Minibinder design against a bacterial antibiotic biosynthesis monooxygenase

The target is a bacterial antibiotic biosynthesis monooxygenase, or possibly one domain of it. Its site is largely helical, with some loop and strand residues, and mixes charged side chains with aliphatic and aromatic ones.

Target sequence: MERPVILERAIFAIKPGQAKDFEAAFAKAGPLIRAAKGCVQADMRPGIENPDSYILLVLWESVDDHMKGFRESPAFTEWRALLGPHFASPPAMEHYAEPL

Starting binder, 84 residues: MDREKARELYRTYREGGGEFFAEQLESLGGPAMKEAMRRVERARSEEEMVRILEEFAREHPEAMEKVLRINREGEERAARRLAQ

Structure prediction before any mutation:
């Protein structure tokens, strides 16, 4: 039986005027995280109140699949190189357990 | 040579959101990298950060080379993807 997944939540503040460029970059970068071992689903959403703020929600089979698998791989470096130029500040990231 | 490697890693750290990417570096570079990143986080200038990383490169050349190799491969892959 597949275990309930954990949630990664990451908040991205994007440089003013670069939101559309960031979205185009994510169109290229999104497949990298979606193909990662243990990634069940990954969705990036623009903020409504602040359109230069984005939330990334990723369902992982385990924290290790995210932190040791994906983030230690060249795929993560590629992901970072595509998206990182658009960050206004360090992304805020946390993990959350399965739903109650 | 060690200074050049240190500047390369510093640029990656700065451009990649700092603490967001430090965890990747720590995992790849082991306890010595974890200590170096802790010192970088407390540093007061770019020059101090580069000096810390230069010391790391000198003392742990294999770990530094591993970290830089992974980073360079990922950057090459990104460049090819953008060319498509």
């Amino acid at each position: 039986m597949e275990r309930p997944v954990i949630l990664e939540r990451a908040i991205f503040a994007i440089k003013p005027g670069q939101a559309k460029d960031f979205e185009a970059a994510f169109a290229k970068a999104g497949p990298l995280i979606r193909a990662a071992k243990g990634c069940v689903q990954a969705d990036m959403r623009p903020g409504i109140e602040n359109p230069d703020s984005y939330i990334l929600l990723v369902l992982w089979e385990s924290v290790d699949d995210h932190m040791k698998g994906f983030r230690e791989s060249p795929a993560f470096t590629e992901w970072r190189a595509l998206l990182g130029p658009h960050f206004a500040s360090p992304p805020a990231m946390e993990h959350y357990a399965e739903p109650l | 040579m060690d200074r050049e490697k240190a500047r390369e890693l510093y640029r990656t750290y700065r451009e990649g959101g700092g603490e967001f990417f430090a965890e990747q570096l720590e995992s790849l570079g082991g306890p010595a990298m974890k200590e170096a990143m802790r010192r970088v986080e407390r540093a007061r200038s770019e020059e101090e950060m580069v000096r810390i990383l230069e010391e790391f490169a000198r003392e742990h050349p294999e770990a530094m080379e591993k970290v830089l190799r992974i980073n360079r491969e990922g950057e090459e892959r990104a460049a090819r993807r953008l060319a498509q």

The binder meets the site with its second and fifth helices. Every structure and binding outcome here is computed, and nothing has been measured. Mutations are always in the binder, and each mutant is compared with the template, the best design up to that point, initially the starting binder.

1. Given F21L, the mutant is expected to fall far short of the template in binding the target. Binder Phe21, in the second helix, rests against target Arg80, whereas the leucine mutant cannot be placed reliably. An aromatic face suits the flat, charged end of an arginine, and leucine probably fails to replace it.

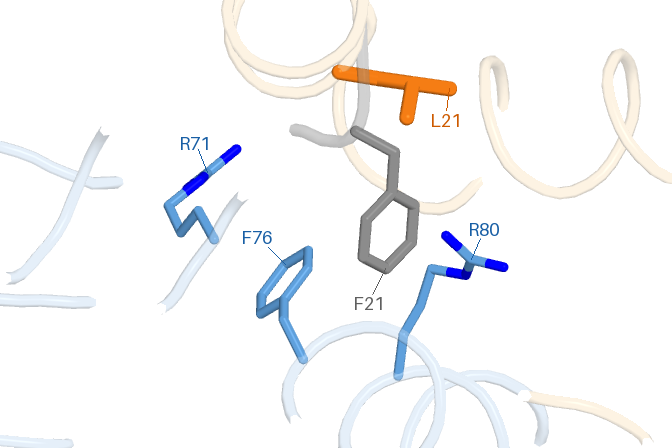
F21L overlaid on the earlier pose near target Arg71, Phe76 and Arg80, with the old side chain gray, the new one orange and target residues blue. Dashes in these pictures mark polar contacts in a single prediction; the text goes by what most predictions agree on, which may be fewer bonds.

2. With E73V/G74R in place, the binder appears to underperform the template badly. In its fifth helix, Glu73 lies against target Pro74, while Gly74 grazes target Pro74, Thr77 and Glu78. The mutant has no dependable pose. Arginine may crowd this close approach and valine is less favorable in a helix, but their effects cannot be separated.

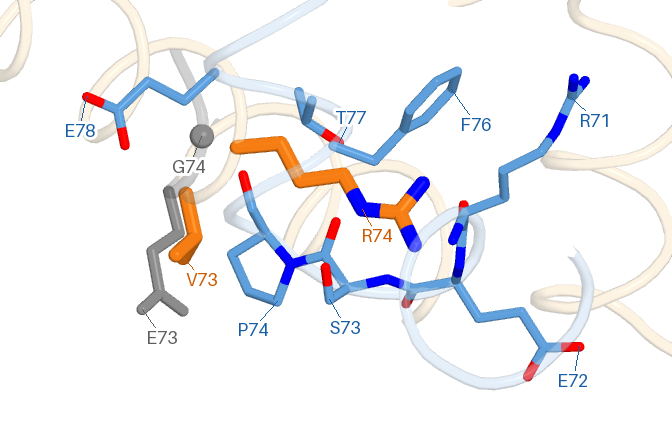
E73V/G74R overlaid on the earlier pose, with target Pro74, Thr77 and Glu78.

3. R77P is predicted to weaken binding sharply. Binder Arg77, in the fifth helix, lies across target Pro74 and Glu78 and forms a salt bridge with the latter. Proline offers neither reach nor charge and interrupts helical hydrogen bonding, which could explain why the mutant's placement is uncertain.

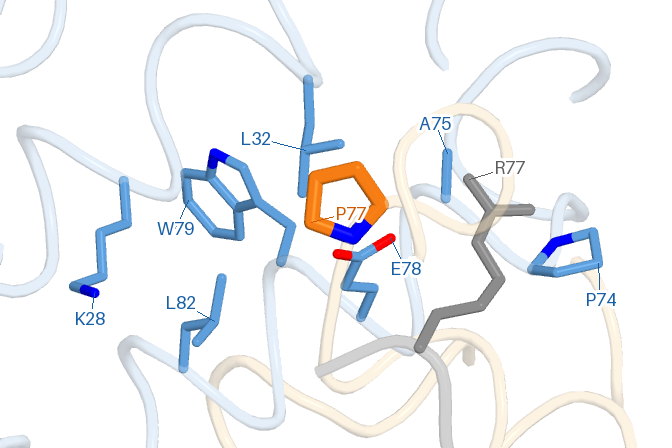
R77P overlaid on the earlier pose, with target Pro74 and Glu78.

4. With E73N introduced, predicted affinity falls steeply, and no clear binding arrangement emerges. Binder Glu73 had only been leaning on target Pro74, a modest contact that hardly explains so large a loss. Asparagine's shorter reach or weaker helix preference may contribute.

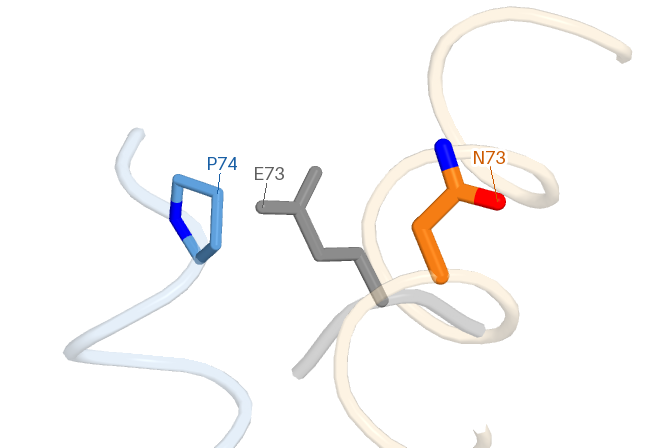
E73N overlaid on the earlier pose beside target Pro74.

5. Given N71L/L82W, the mutant is expected to bind far less well than the template. In the binder's fifth helix, Asn71 hydrogen-bonds to target Arg80, and Leu82 nestles against target Lys28 and Leu82. The mutant's pose is unresolved. Leucine's side chain cannot hydrogen-bond and tryptophan may be too bulky, so either could be responsible.

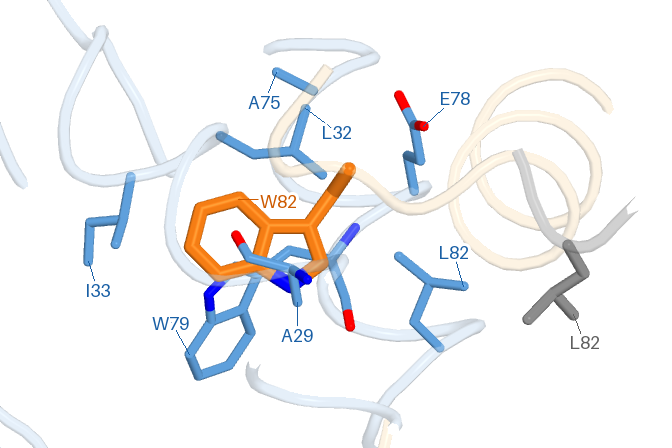
L82W, from N71L/L82W, overlaid on the earlier pose near target Leu32, Trp79 and Leu82.

6. With L28F/R81H in place, the binder appears to underperform the template. Its second-helix Leu28 only brushes target Glu72, but its fifth-helix Arg81 touches target Lys28 and Leu32, makes a backbone hydrogen bond with that lysine and pairs with target Glu78. The mutant does not dock convincingly. Histidine, shorter and mostly neutral, would plausibly lose the salt bridge, although phenylalanine may share the blame.

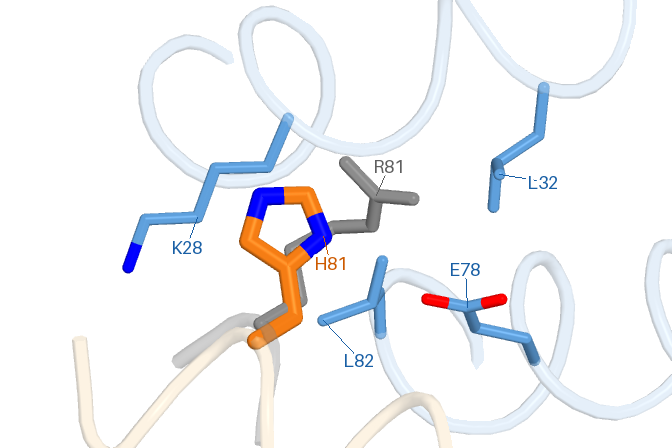
R81H, from L28F/R81H, with target Lys28, Leu32, Glu78 and Leu82.

7. L82P is predicted to weaken binding. Binder Leu82 supplies nonpolar contact with target Lys28 and Leu82 near the end of the fifth helix, and with proline the pose becomes doubtful. Proline probably covers less of that patch and may distort the last helical turn.

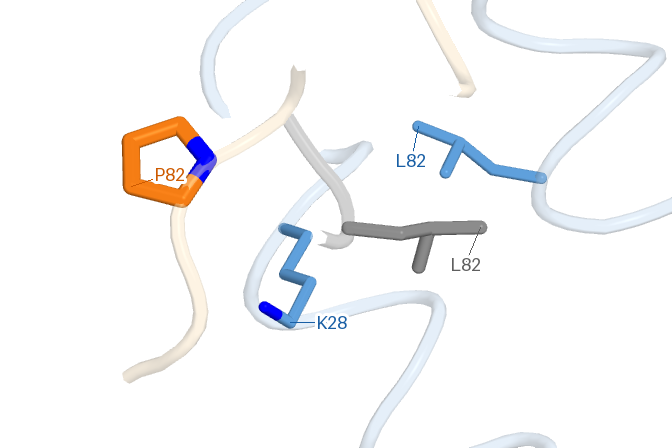
L82P overlaid on the earlier pose, with target Lys28 and Leu82.

8. With R77Y introduced, predicted affinity falls, and the complex is poorly defined. Tyrosine is large enough to cover some of the surface that binder Arg77 occupies, but it cannot form a salt bridge with target Glu78. Bulk alone seems an inadequate substitute for positive charge here.

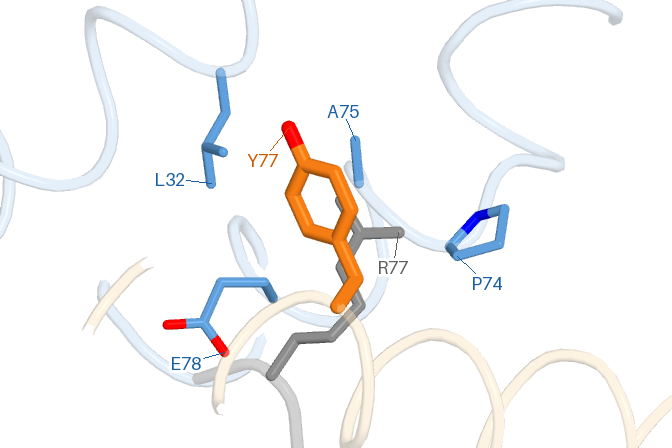
R77Y with target Leu32, Pro74 and Glu78.

9. Given E46D/A78R, the mutant is expected to fall well short of the template. Binder Glu46, in the fourth helix, has no lasting contact with the target, while binder Ala78, in the fifth, fits against target Glu78 and Leu82. No trustworthy pose is found. Arginine in an alanine-sized space is the likelier cause, though aspartate could also unsettle the binder's fold.

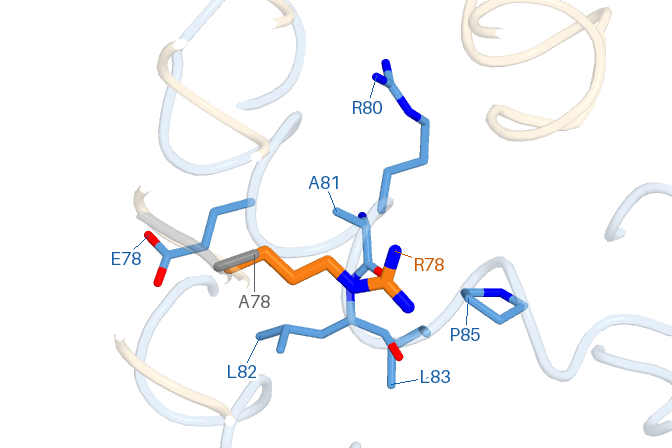
A78R, from E46D/A78R, overlaid on the earlier pose near target Glu78, Ala81 and Leu82.

10. With G74A/A78R in place, the binder appears much weaker than the template and again lacks a settled pose. Both mutations enlarge small fifth-helix residues, one skimming target Pro74, Thr77 and Glu78, the other touching target Glu78 and Leu82. Two losses sharing A78R suggest crowding that outweighs any attraction to the glutamate, but that mutation is never tested alone.

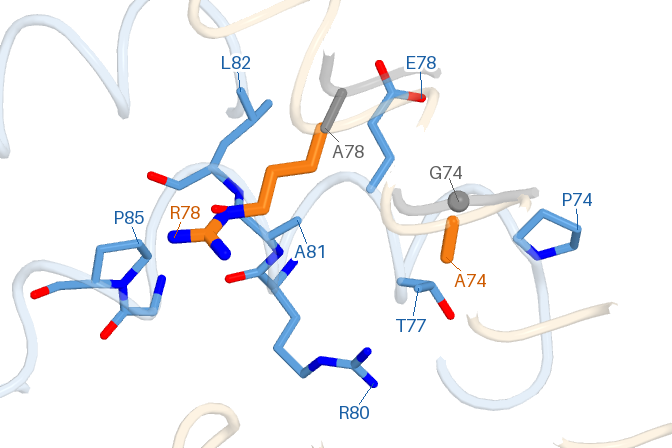
G74A/A78R overlaid on the earlier pose, with target Pro74, Thr77, Glu78 and Leu82.

11. F21Y/E75D is predicted to strengthen binding. Binder Tyr21 rests on target Arg80 as phenylalanine did, keeping the aromatic face that leucine lacked. In the fifth helix, binder Glu75 grazed target Thr77 and Ala81, and Asp75 grazes only Ala81. These small differences do not explain the gain or show which mutation provides it. Both carry forward into the new template.

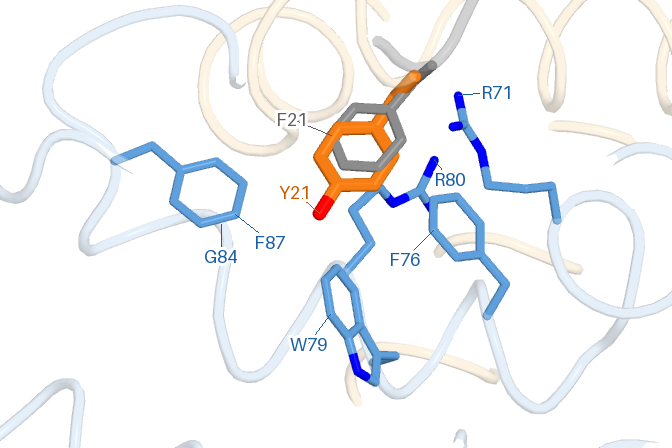
F21Y, from F21Y/E75D, with target Phe76, Trp79 and Arg80.

12. With F20Y introduced, predicted affinity drops sharply. Binder Phe20, in the second helix, sits among target Arg71, Phe76, Trp79, Phe87 and Pro91 and makes a backbone hydrogen bond with Arg71. The tyrosine mutant has no reliable placement. A hydroxyl entering such a nonpolar pocket needs room and a partner, and in this template it may find neither.

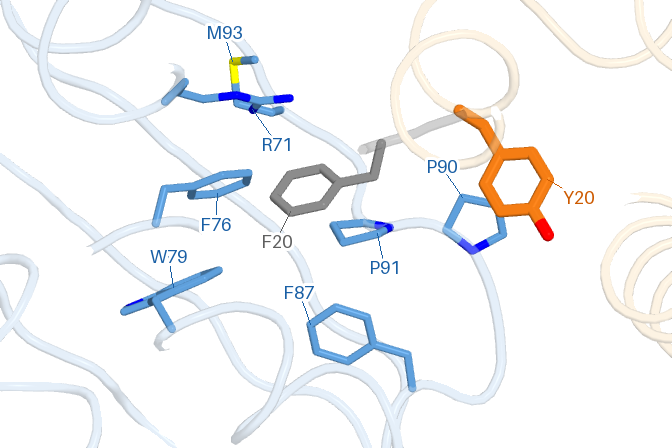
F20Y with target Arg71, Phe76, Trp79, Phe87 and Pro91.

13. Given S27R, the mutant is expected to bind much more weakly than the template. Binder Ser27, in the second helix, touches and hydrogen-bonds to target Glu72. Arginine looks complementary in charge, yet the pose becomes uncertain. The spacing probably suits a short hydrogen-bond donor better than a long one.

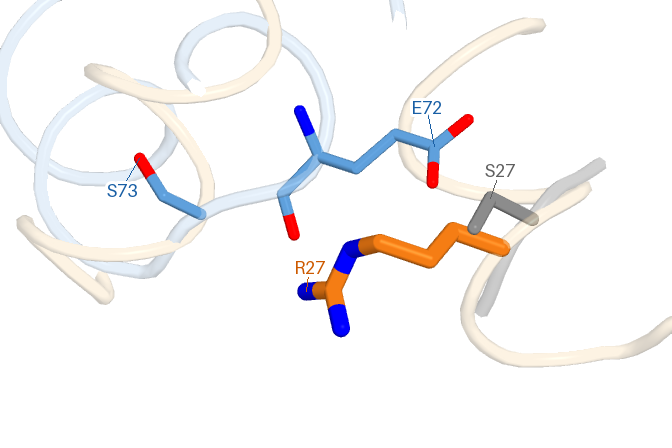
S27R overlaid on the earlier pose, with target Glu72 and Ser73.

14. With E23Y in place, the binder appears to outbind the template by a wide margin. Its second-helix Glu23 hardly reached target Met67 and Arg71. Tyr23 lies against target Met67, Arg71 and Glu72 and hydrogen-bonds to the Met67 backbone and to Glu72. The ring likely fills underused surface while removing a negative charge near that glutamate. Elsewhere, binder Tyr21 and Asn71 gain hydrogen bonds to target Arg80, the latter involving backbone, and binder Arg77 gains one to the backbone of target Pro74. This mutant becomes the template.

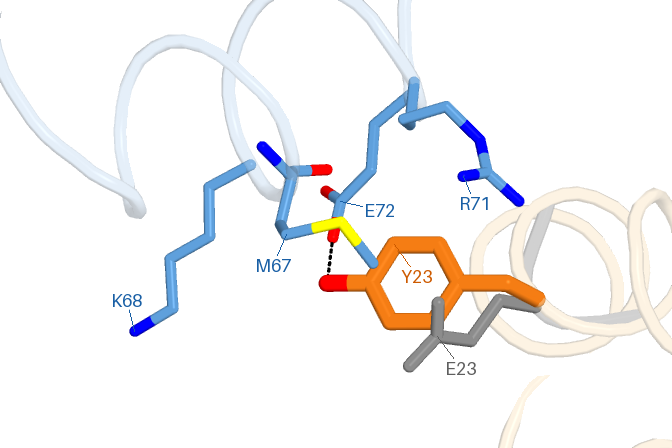
E23Y with target Met67, Lys68, Arg71 and Glu72.

15. F20Y, now made alongside Tyr23, is predicted to strengthen binding. Binder Tyr20 keeps phenylalanine's contacts with target Arg71, Phe76, Phe87 and Pro91, reaches target Phe12 and hydrogen-bonds to target Trp79, although binder Tyr21 loses its hydrogen bond to target Arg80. The only sequence difference from mutant 12 is E23Y, which may seat the helix so that the hydroxyl finds a partner. F20Y joins the template.

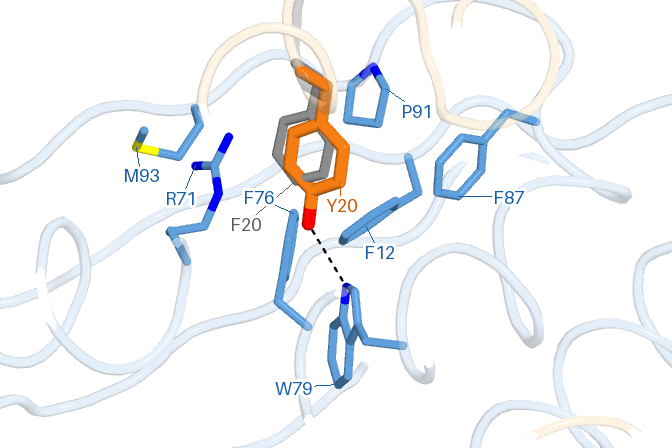
F20Y with target Phe12, Arg71, Phe76, Trp79, Phe87 and Pro91.

16. With Y20L introduced, predicted affinity falls heavily, and the binder's position is no longer well defined. Leucine cannot reproduce the hydrogen bond from binder Tyr20 to target Trp79, and probably fills less of the pocket lined by target Phe12, Phe76, Phe87 and Pro91. Hydrophobicity without a ring seems insufficient.

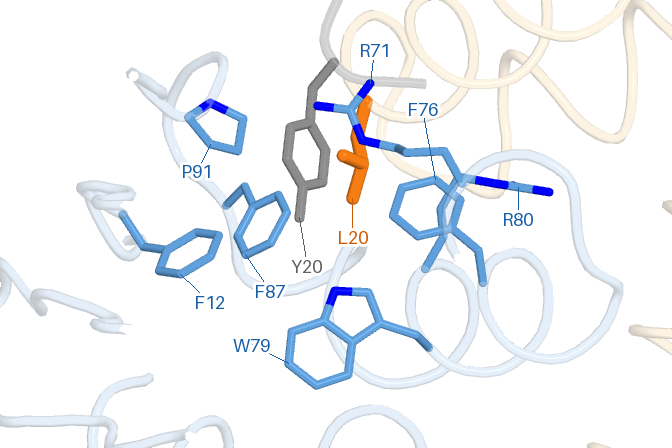
Y20L with target Phe12, Phe76, Trp79, Phe87 and Pro91.

17. Given R77E, the mutant is expected to fall far short of the template. Binder Glu77 still touches target Glu78, but the salt bridge gives way to neighboring negative charges, and the hydrogen bond to the backbone of target Pro74 disappears. Together with the proline and tyrosine results, this suggests that the position needs positive charge.

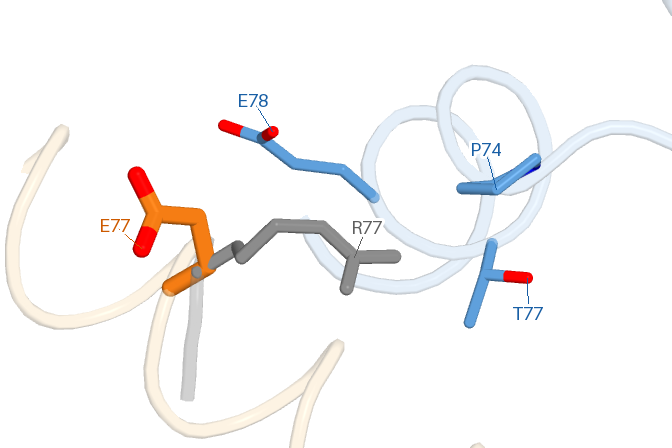
R77E with target Pro74, Thr77 and Glu78.

The best design is mutant 15, which carries F20Y/F21Y/E23Y/E75D. It is predicted to bind far better than the starting binder, and its interface is modelled with confidence.

Final sequence: MDREKARELYRTYREGGGEYYAYQLESLGGPAMKEAMRRVERARSEEEMVRILEEFAREHPEAMEKVLRINREGDERAARRLAQ

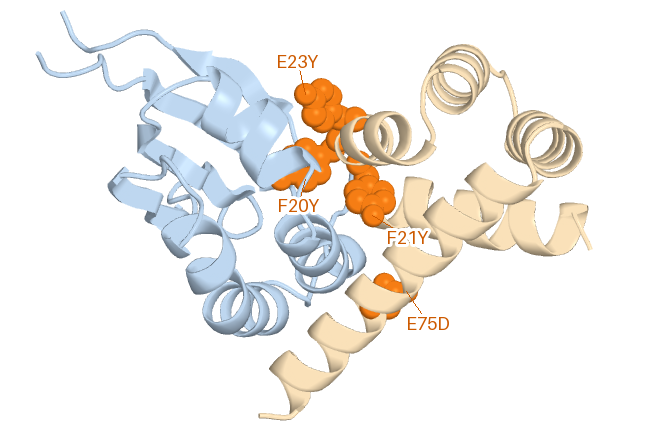
The final complex, with the target pale blue, the binder pale orange and side chains that differ from the start as orange spheres.

The predictions favor a cluster of aromatic residues on the binder's second helix. Position 20 needs a ring for the pocket around target Phe76, Phe87 and Pro91, with tyrosine preferred only once binder Tyr23 is present. Position 21 suits an aromatic face against target Arg80, and Tyr23 provides both packing and hydrogen bonds at target Met67 and Glu72. Beside them, binder Gln24 hydrogen-bonds to the backbone of target Ser73 and Thr77, and the small Ser27 serves target Glu72.

On the fifth helix, the predictions favor Arg77 opposite target Glu78, along with keeping binder Glu73 and Leu82. Binder Arg81 also pairs with target Glu78, and in the final model binder Asp75 pairs with target Arg80. The case for these two, for Asn71 and for small residues at binder positions 74 and 78 is less certain, because they change only in double mutants. The modelled outcomes argue against leucine at binder positions 20 and 21, arginine at 27 and probably 78, proline at 77 or 82, and above all an acidic side chain at 77.